# Shaping a minibinder against a YbaB/EbfC protein

A leucine on a short helix, just beyond the end of a strand, is the landmark of this site. It belongs to our target, a YbaB/EbfC family DNA-binding protein from Mycolicibacterium.

Target sequence: MVEKSTRSAGGGIAVVTTERGLPVRMKIDGRELDRDAADLAREILLLCRVSATRQQVARRRGLEGGEMDSSLADRLGLASEAELETAEAALYGDSELLPDTWFKQP

Starting binder, 66 residues: DDIYFDLPGDLGAADDEEVIEEFGRAFDALLDRLVASGERSSRADLRREFESFKRDFKRRYRARLQ

The predicted pose of the binder on its target:
């Protein structure tokens, strides 16, 4: 069964992560190894963050059914729609926002 | 040559939170090292870092599952 992947804007990096952003599958095209290492690392972090946030938002929507039970999703620590928009903007448009860690805990 | 990274396919079935968190911390450390090395990293250095990470984690993961 193929898990849904999250791909970089150029398509050279793909990740499949757990809901917390742990990469369980990753492919990095050899061409990406010619890039600056810091840029590569940032993009990988952003990919993992977007992947986790998409999964968490999907779970949030499933719990809410109609957005009426958002307090449960908040207590579980699930990402919001606004956080997803921020993460996707960082990956695809506005690249200044990087997470400190792909593994988001206090 | 492409880099491939796979965890065992039944990770969710076999895992506890400690394994997942340990992997996450090790991966963050790898990424921090790549960011710190920036302009100095060669293609071979990057490949070596990823392969070393894969080997080290696979060894630890296997030890926990015995």
């Amino acid at each position: 069964m193929v898990e849904k992947s999250t791909r970089s804007a150029g398509g050279g990096i793909a990740v499949v992560t757990t809901e917390r952003g742990l990469p369980v599958r990753m492919k990095i095209d050899g061409r990406e190894l010619d890039r600056d290492a810091a840029d590569l690392a940032r993009e990988i972090l952003l990919l993992c963050r977007v992947s986790a946030t998409r999964q968490q938002v999907a779970r949030r929507r499933g719990l809410e059914g109609g957005e009426m039970d958002s307090s449960l999703a908040d207590r579980l620590g699930l990402a919001s729609e606004a956080e997803l928009e921020t993460a996707e903007a960082a990956l695809y448009g506005d690249s200044e926002l990087l997470p400190d860690t792909w593994f988001k805990q206090p | 040559d492409d880099i491939y990274f796979d965890l065992p396919g039944d990770l969710g079935a076999a895992d506890d939170e400690e394994v997942i968190e340990e992997f996450g911390r090790a991966f963050d450390a790898l990424l921090d090292r790549l960011v710190a090395s920036g302009e100095r990293s060669s293609r071979a250095d990057l490949r070596r870092e990823f392969e070393s990470f894969k080997r080290d984690f696979k060894r630890r993961y296997r030890a926990r599952l015995q």

All structures and effects on binding here are computed, not measured. Each step alters the template, meaning the best design so far, and is compared with it.

## Step 1: R43Y

The binder's R43, on helix 3, hydrogen-bonds to the backbone of target G30, lies against L33 and forms a salt bridge with D34. With tyrosine here, the binder is predicted to bind more loosely. No reliable pose emerges, but losing the positive charge opposite D34 is a plausible cause.

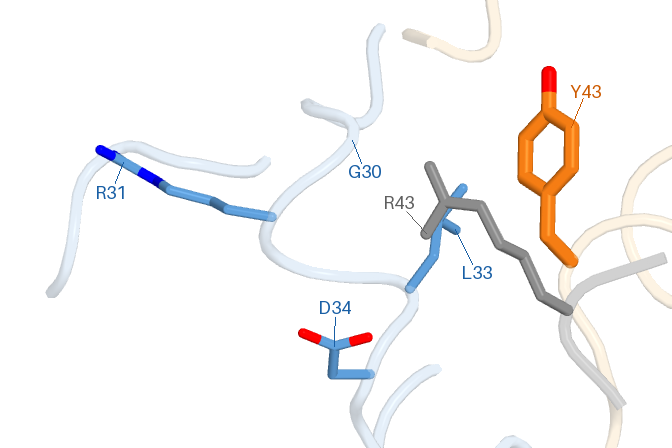
R43Y near target G30, L33 and D34, with the old side chain gray, the new one orange and target residues blue. Only one of the repeated predictions is pictured each time, with dashes for its possible hydrogen bonds; the description keeps to bonds found in a majority of the models.

## Step 2: F5D, L7F, G38V and E39R

Binder F5 and L7 make backbone hydrogen bonds with target M26 and V24, respectively, and pack against them; L7 also reaches L22. Loop residues G38 and E39 only graze the target around D36. The predicted outcome is a large loss of affinity. The binder's placement becomes uncertain. Putting a charge against oily M26 is suspect, though no single change can be blamed.

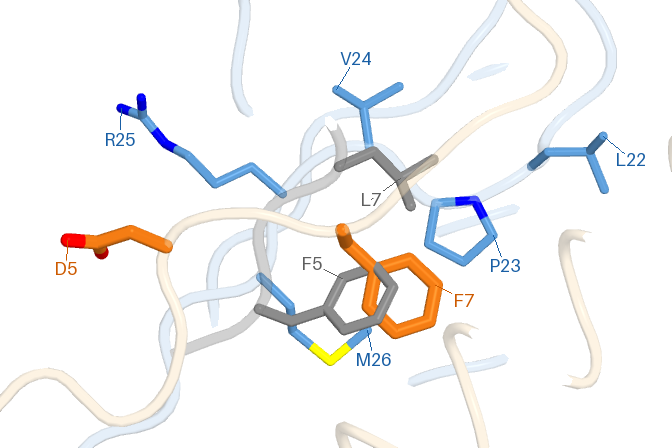
F5D and L7F beside target L22, V24 and M26.

## Step 3: E17H

E17, in a binder loop, forms a salt bridge with target R20. On this prediction, histidine leaves binding about the same. H17 finds no lasting contact, so the bridge probably contributes little.

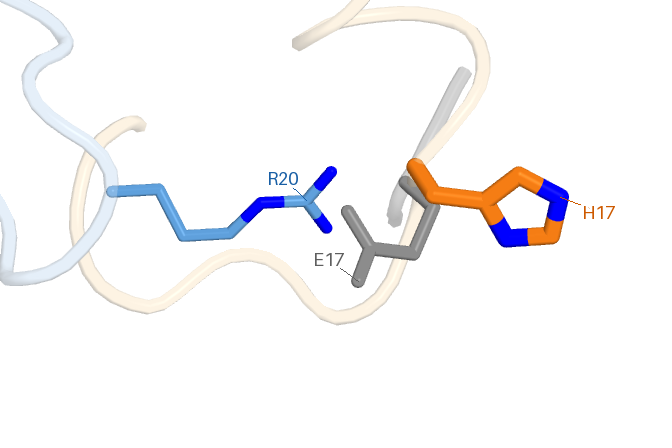
E17H near target R20.

## Step 4: L46M

L46, on the binder's helix 3, rests against target L33 and A37. The change is predicted to be neutral. Methionine reaches the same residues, apparently a fair exchange of one flexible hydrophobic side chain for another.

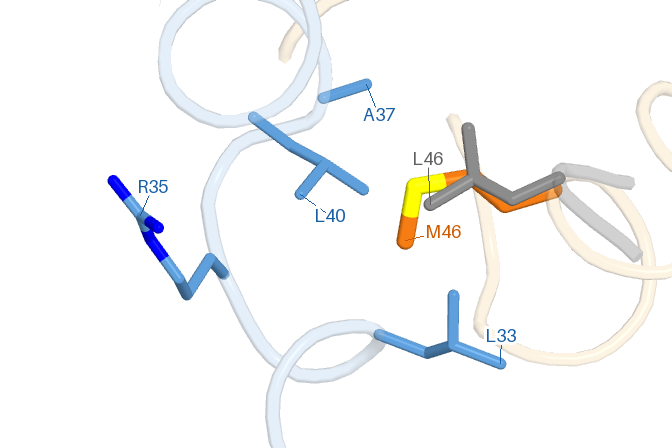
L46M beside target L33 and A37.

## Step 5: R43F

The template still has R43, which engages target G30, L33 and D34. With phenylalanine, the modelled binding loosens. Again there is no trustworthy pose. Both aromatic replacements suggest that a ring cannot stand in for arginine's charge and hydrogen bonding.

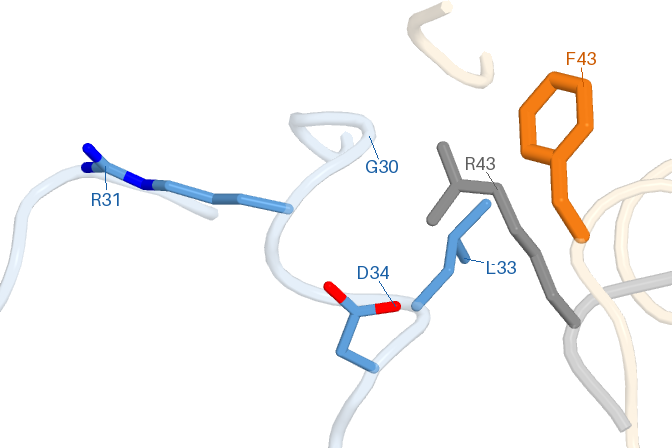
R43F near target G30, L33 and D34.

## Step 6: D1Q

The binder's first residue just brushes target G30. The prediction for glutamine is essentially unchanged affinity. Q1 is equally peripheral, so the charge seems dispensable.

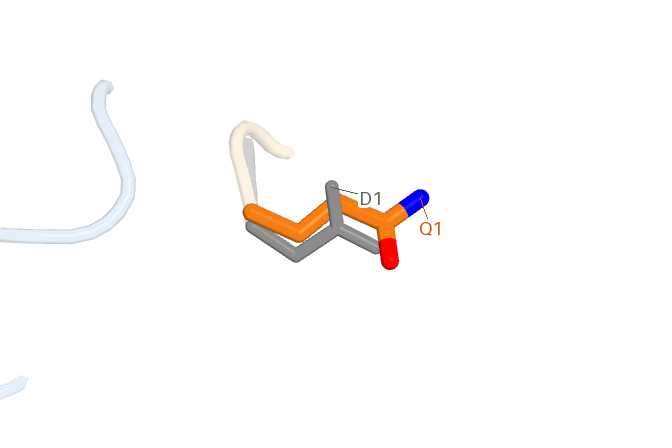
D1Q, with no target residue close enough to be drawn.

## Step 7: L7A

L7, on the binder's helix 1, touches target L22 and V24 and hydrogen-bonds to the V24 backbone. On this prediction, alanine makes binding stronger. A7 keeps both interactions with V24 but gives up L22, and the salt bridge from binder E17 to target R20 disappears. A smaller side chain may let the binder settle more comfortably, although lost contacts do not themselves explain a gain. L7A enters the template.

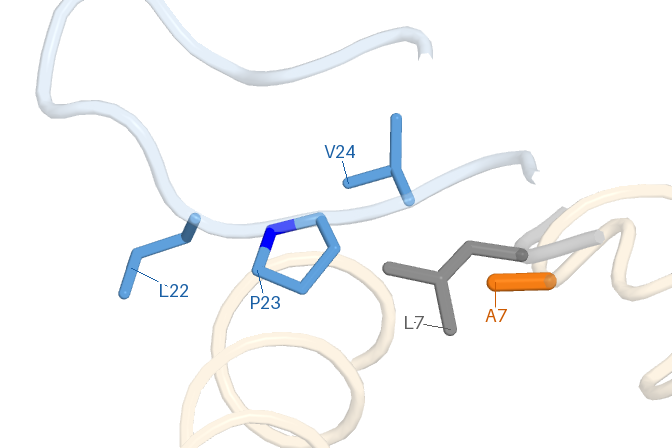
L7A beside target L22, P23 and V24.

## Step 8: F50W

F50, on the binder's helix 3, packs against target I28 and L33. Tryptophan is predicted to be strongly detrimental. The model cannot place the binder with confidence; perhaps the larger ring overfills this space.

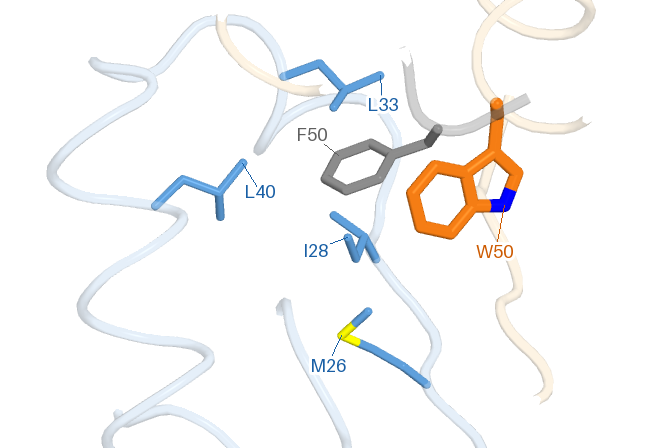
F50W among target M26, I28, L33 and L40.

## Step 9: L34F

The binder's L34, on helix 2, sits against target A41. With phenylalanine, the binder is expected to hold less tightly. No dependable pose shows why, but a rigid ring may fit poorly so close to the target helix.

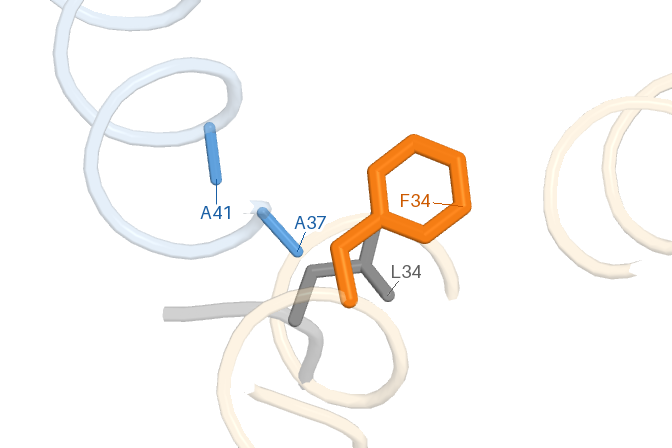
L34F near target A37 and A41.

## Step 10: D28I

In the current template, D28 on helix 2 makes only glancing contact with target P23 and L45. The predicted outcome is a large gain of affinity. Isoleucine packs against both, while binder P8 gains contact with target V24, and binder L46 with target L40. The likely reason is that this hydrophobic patch suits a hydrocarbon side chain better than a carboxylate, which is costly to pull out of water. D28I joins L7A in the template.

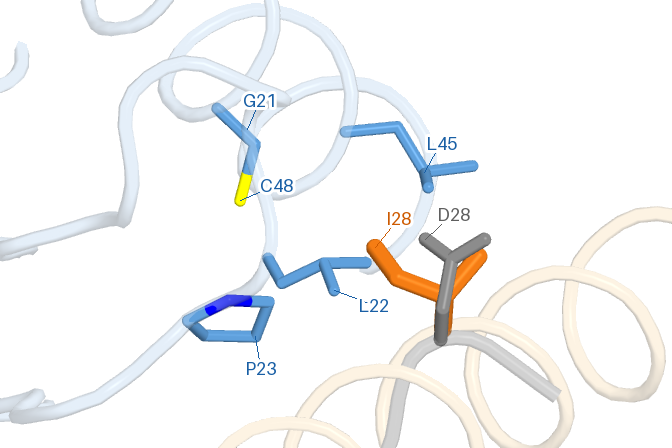
D28I beside target P23, L45 and C48.

## Step 11: D1Y

Binder D1 still only skims target G30. On this prediction, tyrosine makes binding weaker. Y1 touches G30 just as lightly, so the contacts do not explain why it fares worse than glutamine did.

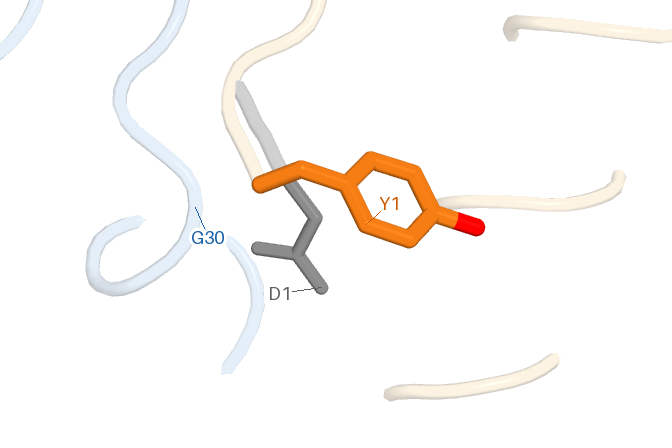
D1Y near target G30.

## Step 12: D6S

D6, on the binder's strand, lies against target R25 and forms a salt bridge with it. Serine is predicted to be detrimental. S6 hardly reaches V24 or R25, suggesting that this charge pair, unlike the one at binder position 17, helps hold the complex together.

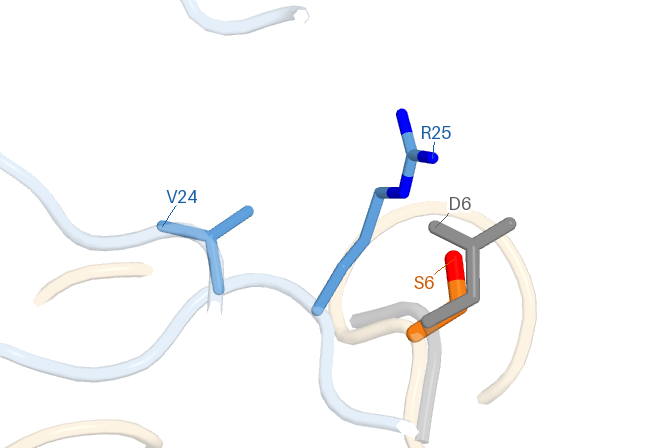
D6S beside target V24 and R25.

## Step 13: I3S

Binder I3 pairs its backbone with target I28 and packs against L33. With serine, the computed binding is looser. S3 lies against target K27 instead, binder Y4 and F5 take over the backbone bonding to I28, and Y4 meets L33. Binder D2 loses its hold on target K27 and D29. The strand appears to slip out of register without its hydrophobic anchor.

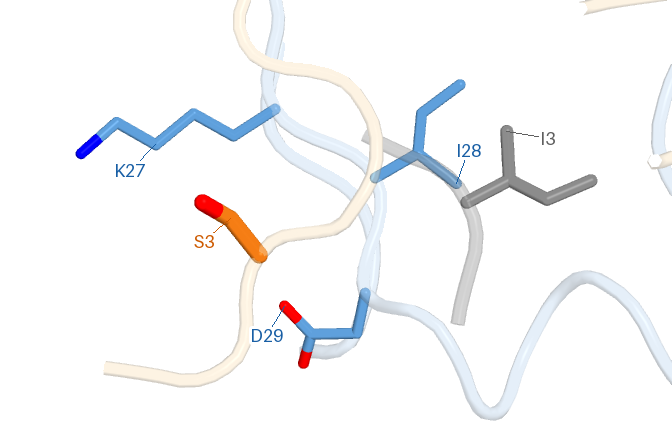
I3S near target K27, I28 and D29, with the old binder laid onto the new pose.

## Step 14: R25T, L31S, E39M and F50I

On the binder's helix 2, R25 touches target L22, and L31 packs against A41, I44 and L45. Binder E39 grazes target D36 and A37, while F50 contacts I28, L33 and L40. The prediction is a steep fall in affinity.

S31 keeps only L45, I50 and T25 barely reach I28 and L22, respectively, and M39 stays peripheral. Binder R43 stops packing on target D34. New contacts, from binder E21 to target R20 and binder I28 to target C48, do not compensate. Lost hydrophobic packing is the likely cause, but the changes cannot be separated.

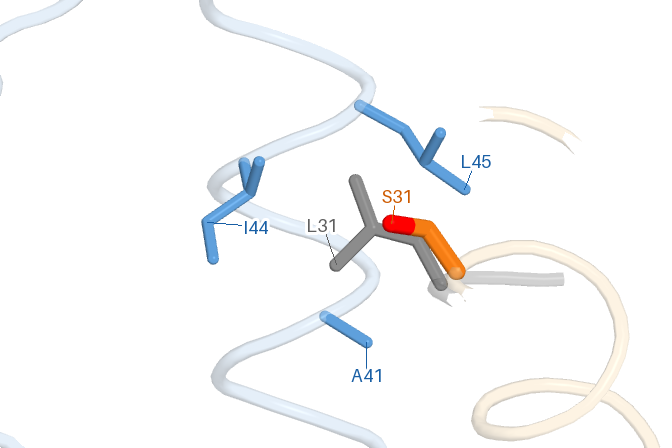
L31S beside target A41, I44 and L45.

## Step 15: Y4H

Y4, on the binder's strand, rests against target K27. On this prediction, histidine makes little difference. H4 keeps that contact, so either ring seems adequate. Elsewhere, binder E21 gains a salt bridge with target R20, and binder R43 loses its packing on target D34. The template keeps Y4.

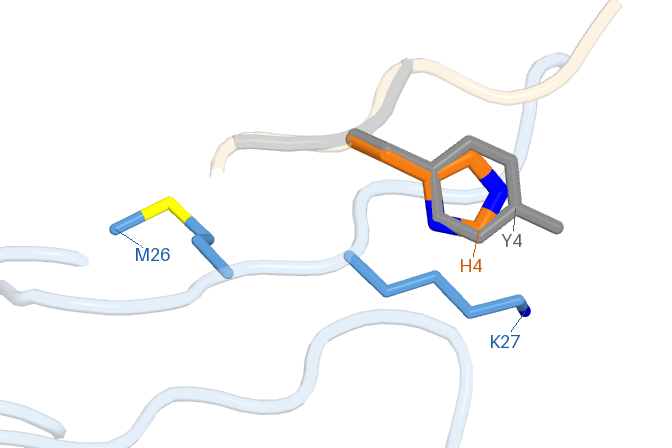
Y4H beside target M26 and K27.

## Step 16: I3L, D32E, E39R and R40P

Binder I3 bonds to the backbone of target I28 and touches L33. Binder D32 skims target L45, E39 skims D36 and A37, and R40 has no stable contact. Together, the changes are predicted to be beneficial.

L3 keeps the backbone bond and packs against both I28 and L33. E32 stays at the fringe of L45, and R39 and P40 only brush A37, while binder L46 and F50 lose contact with target L40. Leucine may fit better, or proline may stiffen the loop, but no change is tested alone. All four enter the template.

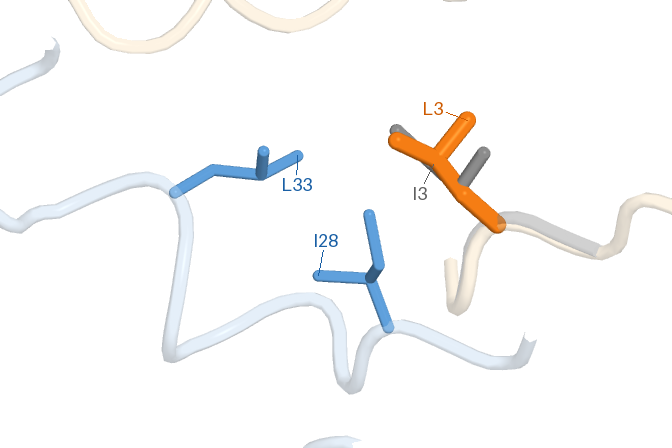
I3L beside target I28 and L33.

## Step 17: L3K

Binder L3 packs against target I28 and L33 and bonds to the I28 backbone. With lysine, the binder is predicted to bind far more loosely. K3 only grazes K27, I28 and D29, and the backbone bond is gone. Binder D2 loses contact with target D29 and G30, as does binder P8 with target V24. As with serine, a polar side chain seems unable to anchor the strand.

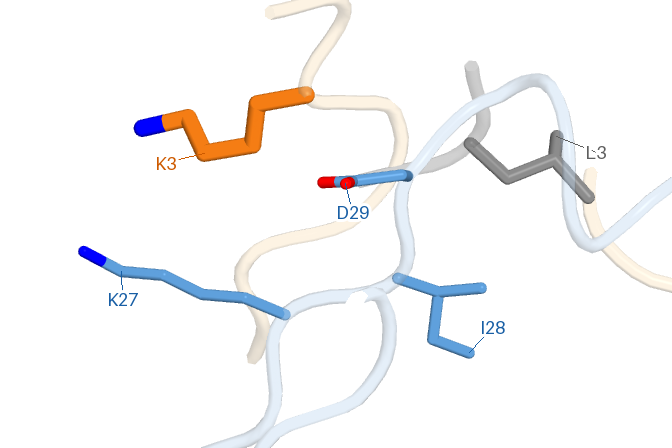
L3K near target K27, I28 and D29, with the old binder laid onto the new pose.

## What this target wants

The best design is the template from step 16, carrying I3L, L7A, D28I, D32E, E39R and R40P. It is predicted to bind far better than the starting binder, with a confidently modelled interface.

Final sequence: DDLYFDAPGDLGAADDEEVIEEFGRAFIALLERLVASGRPSSRADLRREFESFKRDFKRRYRARLQ

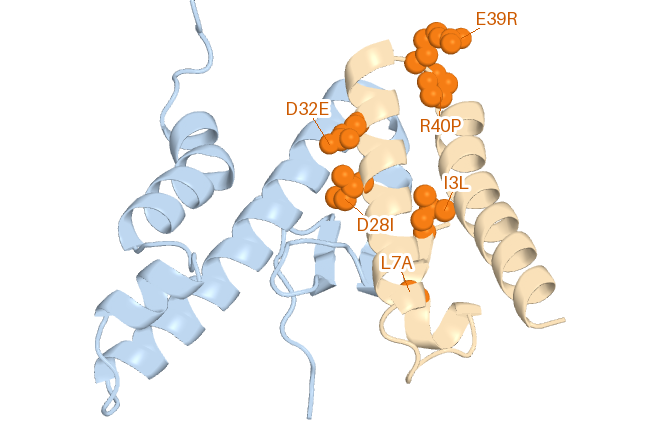
The final complex, with the target pale blue, the binder pale orange and side chains that differ from the start as orange spheres.

The predictions favor a binder that pairs its backbone with target V24, M26 and I28. Along that stretch, they favor leucine or isoleucine at binder position 3, an acid at 6 facing target R25, and alanine over leucine at 7. In the final model, binder F5 covers target M26 and binder D2 pairs with target K27.

On the helices, the clearest predicted gain comes from isoleucine at binder position 28, against target P23 and L45. Binder L31 and L34 extend this hydrophobic face to target A41. Around target L33, the models favor leucine or methionine at binder position 46, phenylalanine at 50, and arginine at 43, which also reaches target G30 and D34.

The predictions argue against serine or lysine at binder position 3, removing the charge at 6, aromatic rings at 34 or 43, tryptophan at 50 and, for unclear reasons, tyrosine at 1. Shrinking 31 and 50 also looks risky, though this was tried only alongside other changes. The target seems to want hydrophobic side chains sized to fit, bordered by a few well-placed charges.